# Editing a minibinder against a pyridoxamine 5'-phosphate oxidase domain protein

The target is a pyridoxamine 5'-phosphate oxidase N-terminal domain-containing protein from the Terrabacteria group: MIDPTKPKDAHAEERLRTDQIAWIGTVRPDGRPHLVPIWFLWEGESVLFFSKEDQKIRNLTHNPRATLSLDDTKFGGDVVLMEAEAELLARPSAEVVPPAYFEKYAAGIEGLGMTPEEMTATYRQAVRLRPTRFVSW

The starting binder has 81 residues: SEEEIRKEVEKLEKKLEEIIAYLKKNPDASDTEEVQEALFELLAEIRRAIQQYSKVATSPEEKELMKKLYNMYAITVMLLQ

Predicted starting complex, target first:
Amino acid sequence: MIDPTKPKDAHAEERLRTDQIAWIGTVRPDGRPHLVPIWFLWEGESVLFFSKEDQKIRNLTHNPRATLSLDDTKFGGDVVLMEAEAELLARPSAEVVPPAYFEKYAAGIEGLGMTPEEMTATYRQAVRLRPTRFVSW
Amino acid sequence: SEEEIRKEVEKLEKKLEEIIAYLKKNPDASDTEEVQEALFELLAEIRRAIQQYSKVATSPEEKELMKKLYNMYAITVMLLQ
Repeated sequence: MIDPTKPKDAHAEERLRTDQIAWIGTVRPDGRPHLVPIWFLWEGESVLFFSKEDQKIRNLTHNPRATLSLDDTKFGGDVVLMEAEAELLARPSAEVVPPAYFEKYAAGIEGLGMTPEEMTATYRQAVRLRPTRFVSW
Repeated sequence: SEEEIRKEVEKLEKKLEEIIAYLKKNPDASDTEEVQEALFELLAEIRRAIQQYSKVATSPEEKELMKKLYNMYAITVMLLQ
């Protein structure tokens, strides 16, 4: 998995902490792939994100396997990819969200025209992605 | 130039504000094909603006406008959900 003593892995972890956008790949019940961007928080060993009950959540209900890539690849020269297993958390987003998430997305939440409480009420489904494979370059 | 970047930011900001206002009145519409297509089109426009200006935005004012573009990109992403 990520080894922070390796320079490549330390760089990838820094990007996971600071980059705001990732793309999540999920699989529909009929096998068709689905790929959309998300906000996320790197928690050191897992990725946390919050969502409405949309297609990616319906997909993860049937198949917890996911892929994730950071949005900015710097023309393919700086890439962070993972395969992961998703856990749809039973507790709503308001009970799970750490302060670091609000710190990371303060400007975005303000731009949505929401309070932090409104944001977690709107995006009620918390999801934790646990990486099973990690690729970066 | 600063003025060129500012005009693009203002254009995109207006489009984003219109979608936000629509979704406040129609909160379940975000999952519809029509709104998803509009959001992906806006996402693409914002990304093209970021790519076009990122190499040339050097002044503090231009960099601040670039920060607005990046934030509008992030907002648009969250609206897709």

The site combines a nonpolar surface around the target's Ile21, Trp23, Pro37 and Trp39, a helical stretch including Ala107, Gly108, Gly111 and Leu112, and charged residues such as Arg58 and Asp71. The binder's third helix and tail supply most of the starting contacts, joined by its second helix and the preceding loop.

All structures and outcomes here come from computational predictions assessed at the interface, and none is measured. Each variant is built on the best design so far, called the working design, and compared with it. Edited residues always belong to the binder.

## 1. Aspartate in place of Asn71

With aspartate in place of Asn71, the binder is predicted to bind the target worse. Asn71, in the third helix, hydrogen-bonds to the backbone of the target's Ala107 and Gly108, whereas aspartate only grazes Ala107. The likely problem is that a carboxylate cannot donate hydrogen bonds to backbone carbonyls as an amide can.

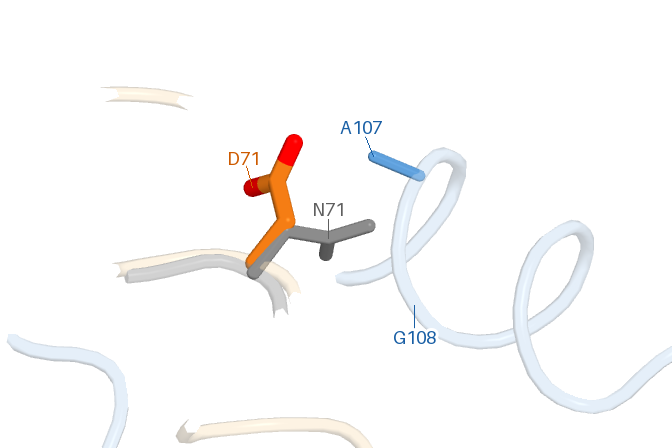
Aspartate in place of Asn71 beside the target's Ala107 and Gly108, with the old side chain gray, the new one orange and target residues blue. Here and below, any dashes link polar atoms that lie close in one sampled model; the discussion ignores those that don't recur across predictions.

## 2. Threonine in place of Ser59 and Ile75, alanine in place of Val77

Once these three edits are made, the binder is expected to grip more loosely than the working design. Position 59, in a loop, has no lasting target contact either way. In the third helix, Thr75 loses the target's Gly108, Ala77 loses its Ile38 and Trp39, and the binder's Asn71 gives up its hydrogen bonds. A few contacts form elsewhere, and no single edit can be blamed.

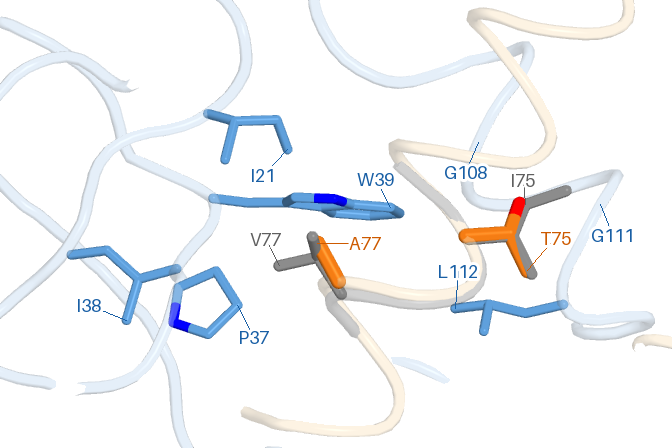
Threonine in place of Ile75 and alanine in place of Val77, with the target's Ile21, Pro37, Trp39, Gly108 and Leu112.

## 3. Serine in place of Ile75

With serine in place of Ile75, predicted affinity falls. Isoleucine lies against the target's Gly108, Gly111 and Leu112. Serine still touches the last two and hydrogen-bonds to the Gly108 backbone, but the binder's Asn71 and Tyr73 lose their hydrogen bonds. Glycines leave a helix face exposed, and a small polar group probably covers it less well than a nonpolar one.

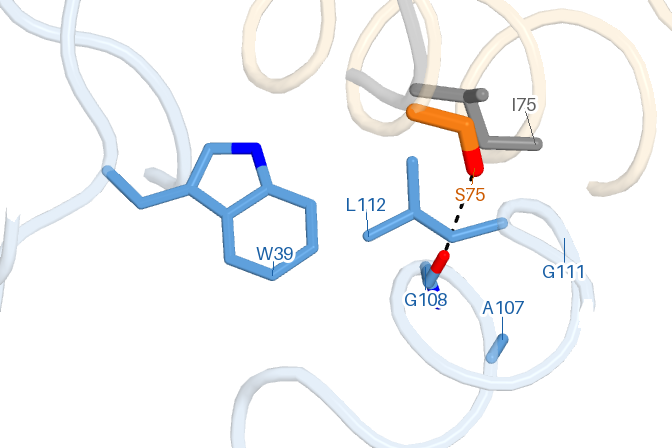
Serine in place of Ile75, near the target's Gly108, Gly111 and Leu112.

## 4. Methionine in place of Phe40

Computationally, the binder carrying methionine in place of Phe40 binds less favorably than the working design. Phe40 reaches from the second helix to the target's Trp23 and Pro37, while methionine settles against neither. Some contacts around the binder's tail also go. A flat, rigid ring seems to suit these two target rings better than a flexible chain.

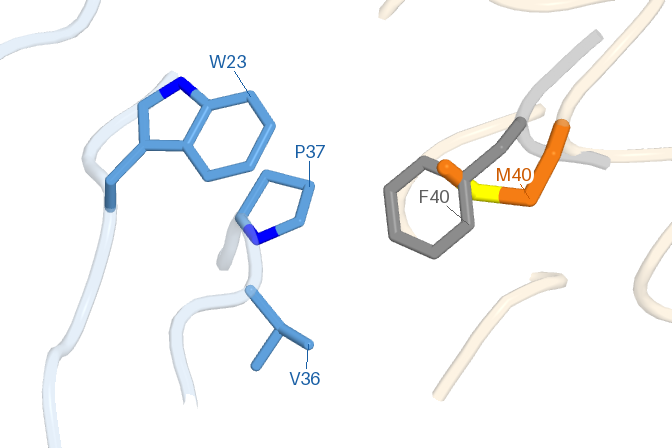
Methionine in place of Phe40, with the target's Trp23, Val36 and Pro37.

## 5. Phenylalanine in place of Asn71

With phenylalanine in place of Asn71, the binder is predicted to bind far worse. The ring spreads over the target's Ala107, Gly108 and Gly111 but cannot replace the amide's hydrogen bonds. The binder's Ala74 also stops nestling against the target's Trp39, and its Gln81 loses the target's Lys56, so the extra bulk may shift the helix.

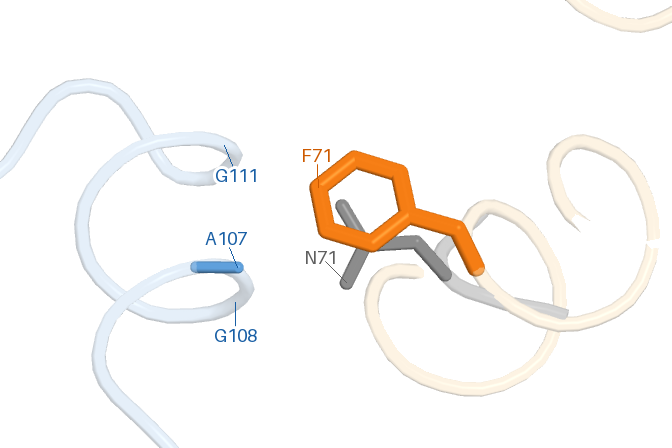
Phenylalanine in place of Asn71, beside the target's Ala107, Gly108 and Gly111.

## 6. Glutamate in place of Arg47, leucine in place of Asn71

Once both edits are made, the modelled grip is much looser. Arg47, in the second helix, forms a salt bridge with the target's Asp71, which the like-charged glutamate cannot keep. Leucine touches the target's Ala107 without hydrogen bonding, and the binder's Tyr73 also loses the target's Asp71. Either edit could account for the drop.

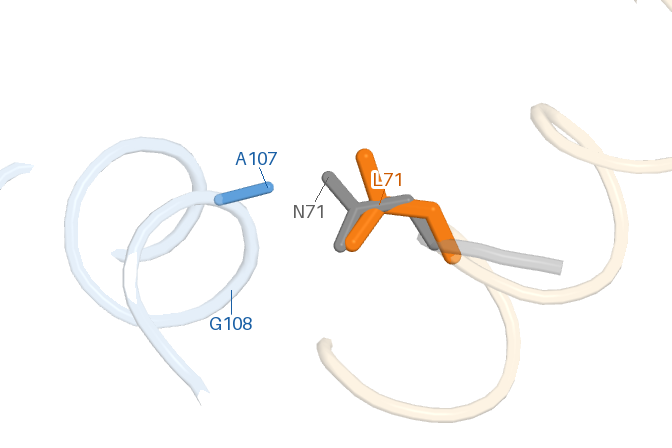
Leucine in place of Asn71, next to the target's Ala107 and Gly108.

## 7. Valine in place of Ile75

With valine in place of Ile75, predicted affinity rises. Valine keeps the same target partners, Gly108, Gly111 and Leu112, and the only other change is that the binder's Tyr73 eases off the target's Asp71. The contacts don't explain the gain, though a shorter branch that stays nonpolar, unlike serine or threonine, may fit more comfortably. Val75 joins the working design.

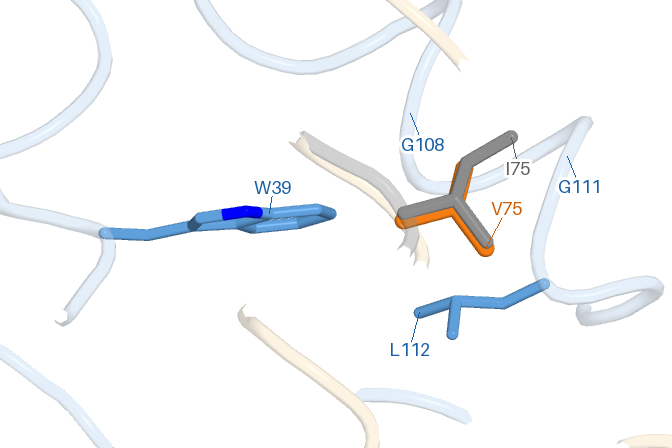
Valine in place of Ile75, with the target's Trp39, Gly108, Gly111 and Leu112.

## 8. Glutamate in place of Met78

Computationally, the binder with glutamate in place of Met78 binds less well than the working design. Both residues sit at the end of the third helix among the target's Trp39, Leu112 and Tyr123, with a hydrogen bond from their own backbone to Tyr123. Since the partners are unchanged, the cost probably comes from putting a charge in a largely nonpolar pocket.

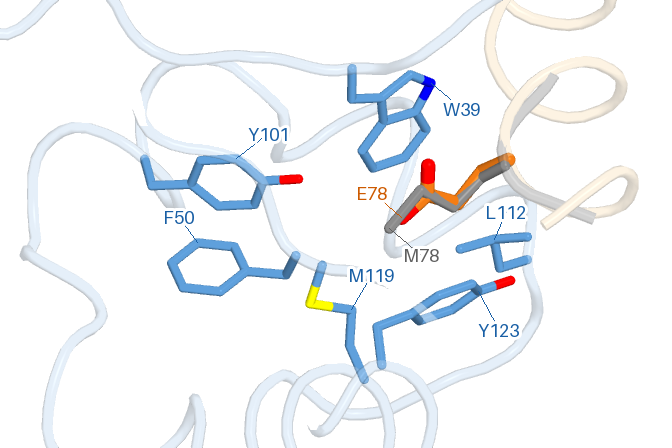
Glutamate in place of Met78, with target residues including Trp39, Leu112, Met119 and Tyr123.

## 9. Isoleucine in place of Leu79

With isoleucine in place of Leu79, the binder is predicted to bind much worse. Either side chain touches the target's Leu112, but the neighboring tail rearranges: Leu80 leaves the target's Pro37, and Gln81 no longer rests against its Lys56 and Tyr123. Branching next to the backbone may disturb the end of the helix, despite some new contacts nearby.

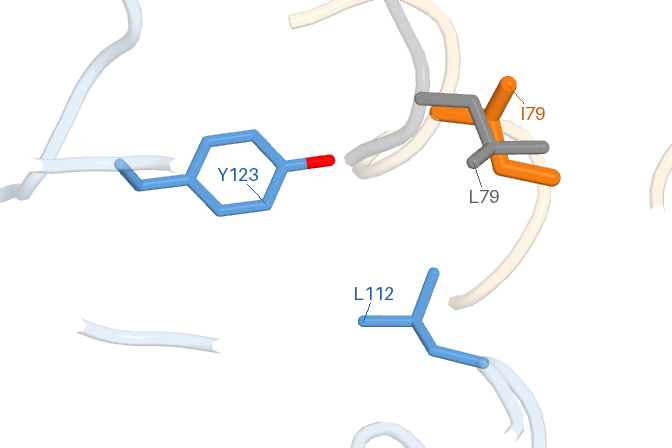
Isoleucine in place of Leu79, near the target's Leu112 and Tyr123.

## 10. Lysine in place of Glu37

Once lysine stands in place of Glu37, the binder is expected to grip about as tightly as the working design. Neither residue engages the target from this spot on the second helix, which is probably why reversing the charge matters so little. Glu37 stays.

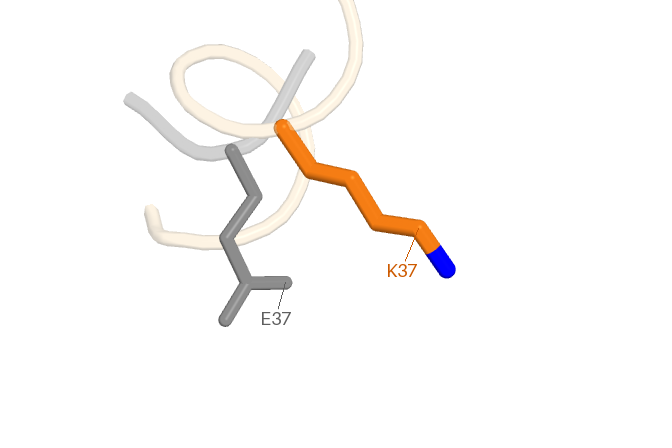
Lysine in place of Glu37, with no target residue close enough to be drawn.

## 11. Valine in place of Ile20, alanine in place of Pro27, glutamine in place of Asn71

With these edits introduced, predicted affinity drops. Ile20, in the first helix, loses its faint touch on the target's Gly111 and Leu112, and loop position 27 loses a similar one on its Lys52. Glutamine keeps the hydrogen bond to the target's Ala107 backbone but not the one to Gly108. The longer amide may fit less well, though its effect isn't isolated.

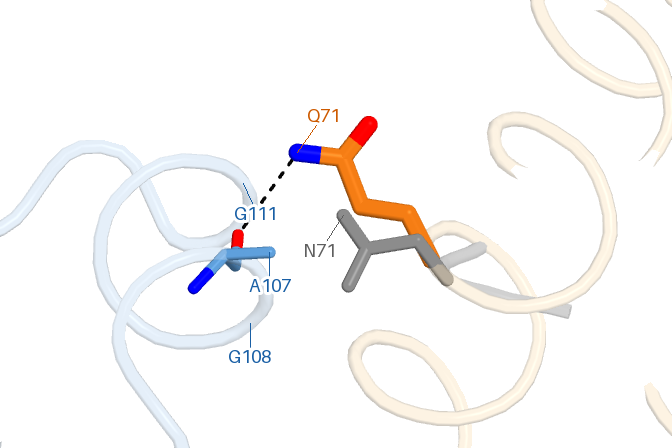
Glutamine in place of Asn71, beside the target's Ala107, Gly108 and Gly111.

## 12. Leucine in place of Tyr73

Computationally, the binder carrying leucine in place of Tyr73 binds far less favorably. Both side chains lean from the third helix onto the target's Ile21, so the contacts don't explain a drop this large. Tyrosine's broad ring may matter, as may its hydroxyl, which can reach the target's Asp71 in the starting design.

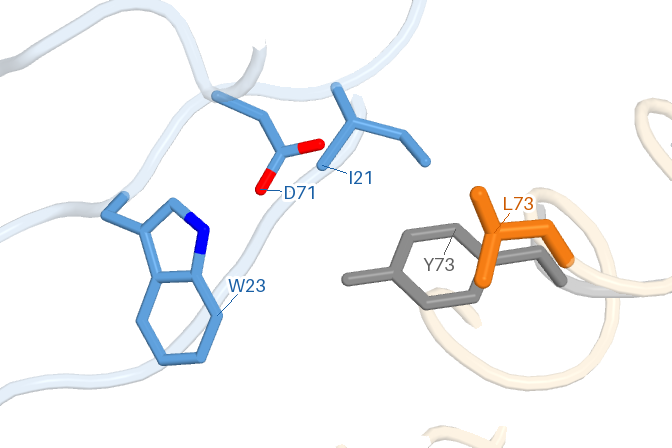
Leucine in place of Tyr73, with the target's Ile21, Trp23 and Asp71.

## 13. Leucine in place of Ala74, proline in place of Met78

With both edits in place, the binder is predicted to bind better. Ala74 touches only the target's Trp39, while leucine keeps the backbone hydrogen bond there and also reaches Gln20, Ile21, Tyr105 and Gly108. Proline retains methionine's partners and, unlike glutamate, is uncharged. The binder's Leu43 gains the target's Trp23, although its Asn71 loses the bond to the target's Gly108.

Filling the space around position 74 is a tempting explanation, but neither edit is tested alone. Both enter the working design.

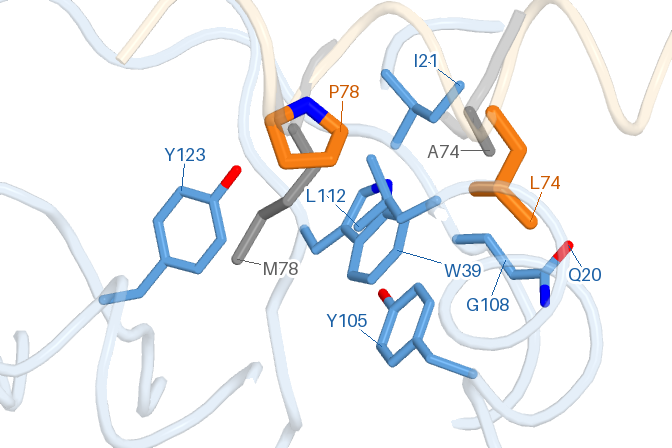
Leucine in place of Ala74 and proline in place of Met78, among the target's Gln20, Ile21, Trp39, Tyr105, Leu112 and Tyr123.

## 14. Alanine in place of Val77

Once alanine stands in place of Val77, the modelled grip is about as tight as before. Valine touches the target's Ile21, Pro37, Ile38 and Trp39, and alanine keeps only Pro37. Meanwhile the binder's Gln81 moves from the target's Ser51 toward His34 and Asp54, and its Lys24 bonds to the target's Gly113 backbone, which may compensate. The working design keeps Val77.

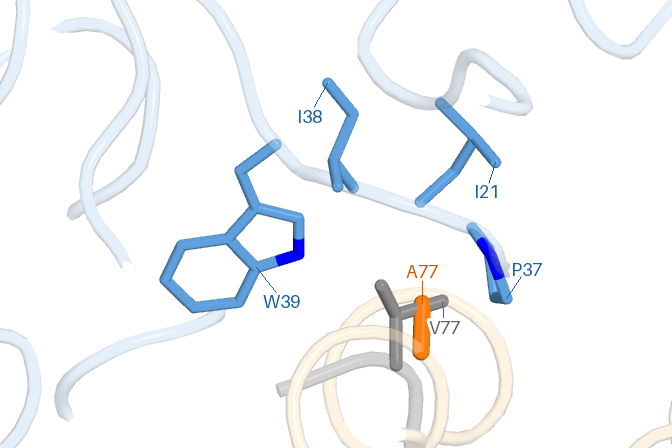
Alanine in place of Val77, with the target's Ile21, Pro37, Ile38 and Trp39.

## 15. Isoleucine in place of Leu74

With isoleucine in place of Leu74, predicted affinity holds steady. Isoleucine keeps the target's Gln20, Ile21, Trp39 and Tyr105 but misses Gly108, whose backbone again bonds to the binder's Asn71. The pocket appears to accept either shape of nonpolar side chain, and Leu74 stays.

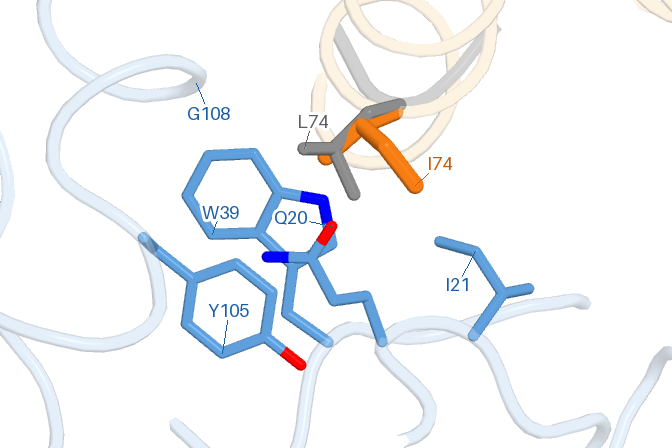
Isoleucine in place of Leu74, among the target's Gln20, Ile21, Trp39, Tyr105 and Gly108.

## 16. Glutamate in place of Asp31, phenylalanine in place of Leu43, alanine in place of Val77

Computationally, the binder with these three edits binds more favorably than the working design. The longer Glu31 keeps the loop's salt bridge to the target's Arg58 and also touches Asp54. Phe43, in the second helix, covers the target's Pro37 as well as Trp23, while the binder's Phe40 gives up Pro37. Ala77 retains the target's Ile21 and Pro37.

Alanine at 77 changes little alone, so the gain probably involves one or both of the other edits, perhaps with alanine making room for the new ring. All three are carried forward.

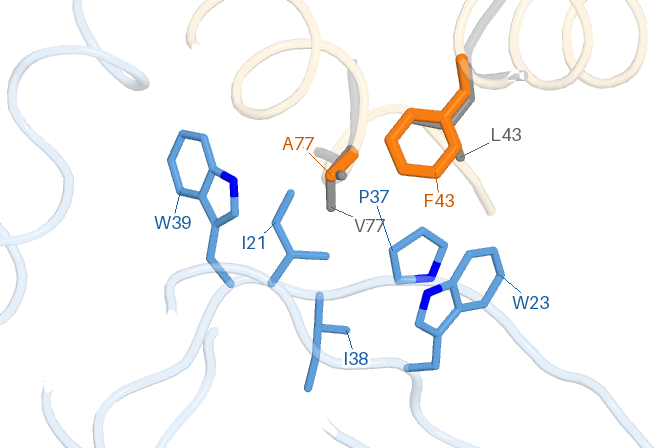
Phenylalanine in place of Leu43 and alanine in place of Val77, with the target's Ile21, Trp23, Pro37 and Trp39.

## 17. Arginine in place of Lys24

With arginine in place of Lys24, the binder is predicted to bind about the same. Lysine reaches from the first helix to hydrogen-bond with the target's Gly113 backbone. Arginine adds a bond to the backbone of Leu112, but such bonds at an interface edge may gain little in competition with water. Lys24 remains.

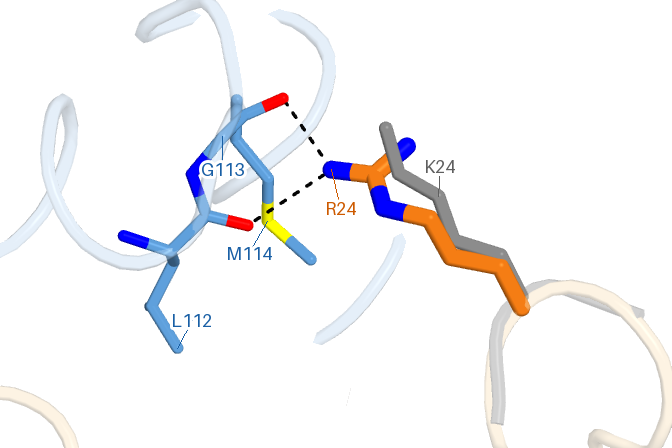
Arginine in place of Lys24, near the target's Leu112, Gly113 and Met114.

## 18. Lysine in place of Arg47

Once lysine stands in place of Arg47, the expected grip is roughly unchanged. In this working design, arginine only brushes the target's Asp71 and Asp72. Lysine forms a salt bridge with Asp71, while the binder's Lys24 loses its bond to the target's Gly113. Either positive residue seems acceptable beside this acidic loop, and Arg47 is kept.

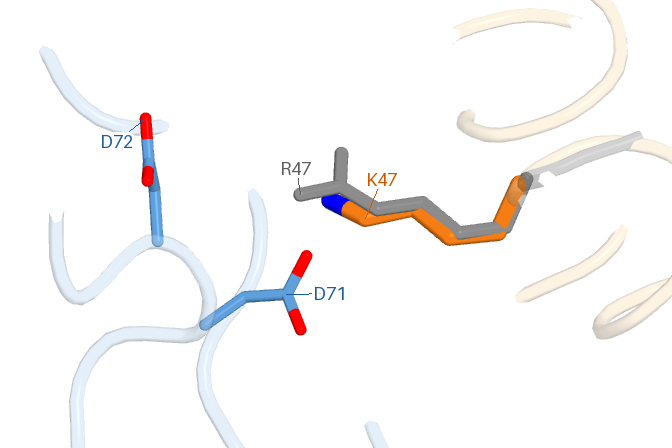
Lysine in place of Arg47, beside the target's Asp71 and Asp72.

## 19. Alanine in place of Ile20 and Leu80, arginine in place of Tyr73

With these three edits introduced, predicted affinity falls. Ala20 loses a marginal contact with the target's Gly111 and Leu112, while Ala80 still touches its Pro37. Arginine trades tyrosine's hydrogen bond to the target's Asp71 for a salt bridge, but leaves Ile21. Together with the leucine variant, this suggests the ring matters, although the alanines may share the blame.

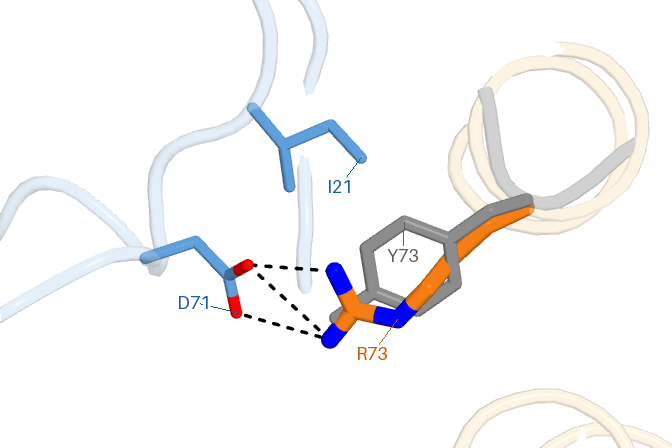
Arginine in place of Tyr73, with the target's Ile21 and Asp71.

## The best design and what this target wants

Variant 16 is the best overall and is predicted to bind far better than the start, with a confidently modelled interface. It carries Glu31, Phe43, Leu74, Val75, Ala77 and Pro78.

Its sequence is: SEEEIRKEVEKLEKKLEEIIAYLKKNPDASETEEVQEALFELFAEIRRAIQQYSKVATSPEEKELMKKLYNMYLVTAPLLQ

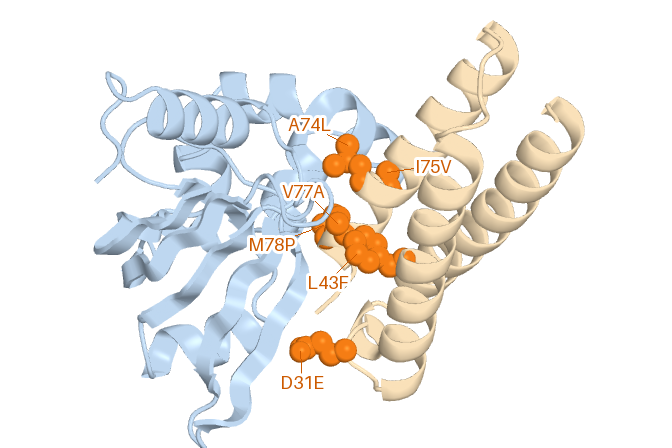
The final complex, with the target pale blue, the binder pale orange and side chains that differ from the start as orange spheres.

The predictions favor a closely fitted, mostly nonpolar third helix. That means leucine or isoleucine at 74 beside the target's Trp39 and Tyr105, valine at 75 against its glycine-rich helix, and an uncharged residue such as proline at 78. Tyr73 and Leu79 are worth preserving, since even nonpolar replacements are predicted to cost a lot, while 77 can be small. On the second helix, the favored design sets phenylalanines at 40 and 43 against the target's Trp23, with the latter also covering Pro37.

Among polar positions, asparagine remains the preferred residue at 71, although its hydrogen bonds do not persist in the final model. The best design pairs an acidic residue at 31 with the target's Arg58, and either lysine or arginine serves at 24 and 47.

The predictions argue against aspartate or a bulky nonpolar group at 71, a small polar residue at 75, a negative charge at 78 and methionine at 40. Extra contacts alone are a poor guide, because the fit and chemistry of each side chain appear to matter more.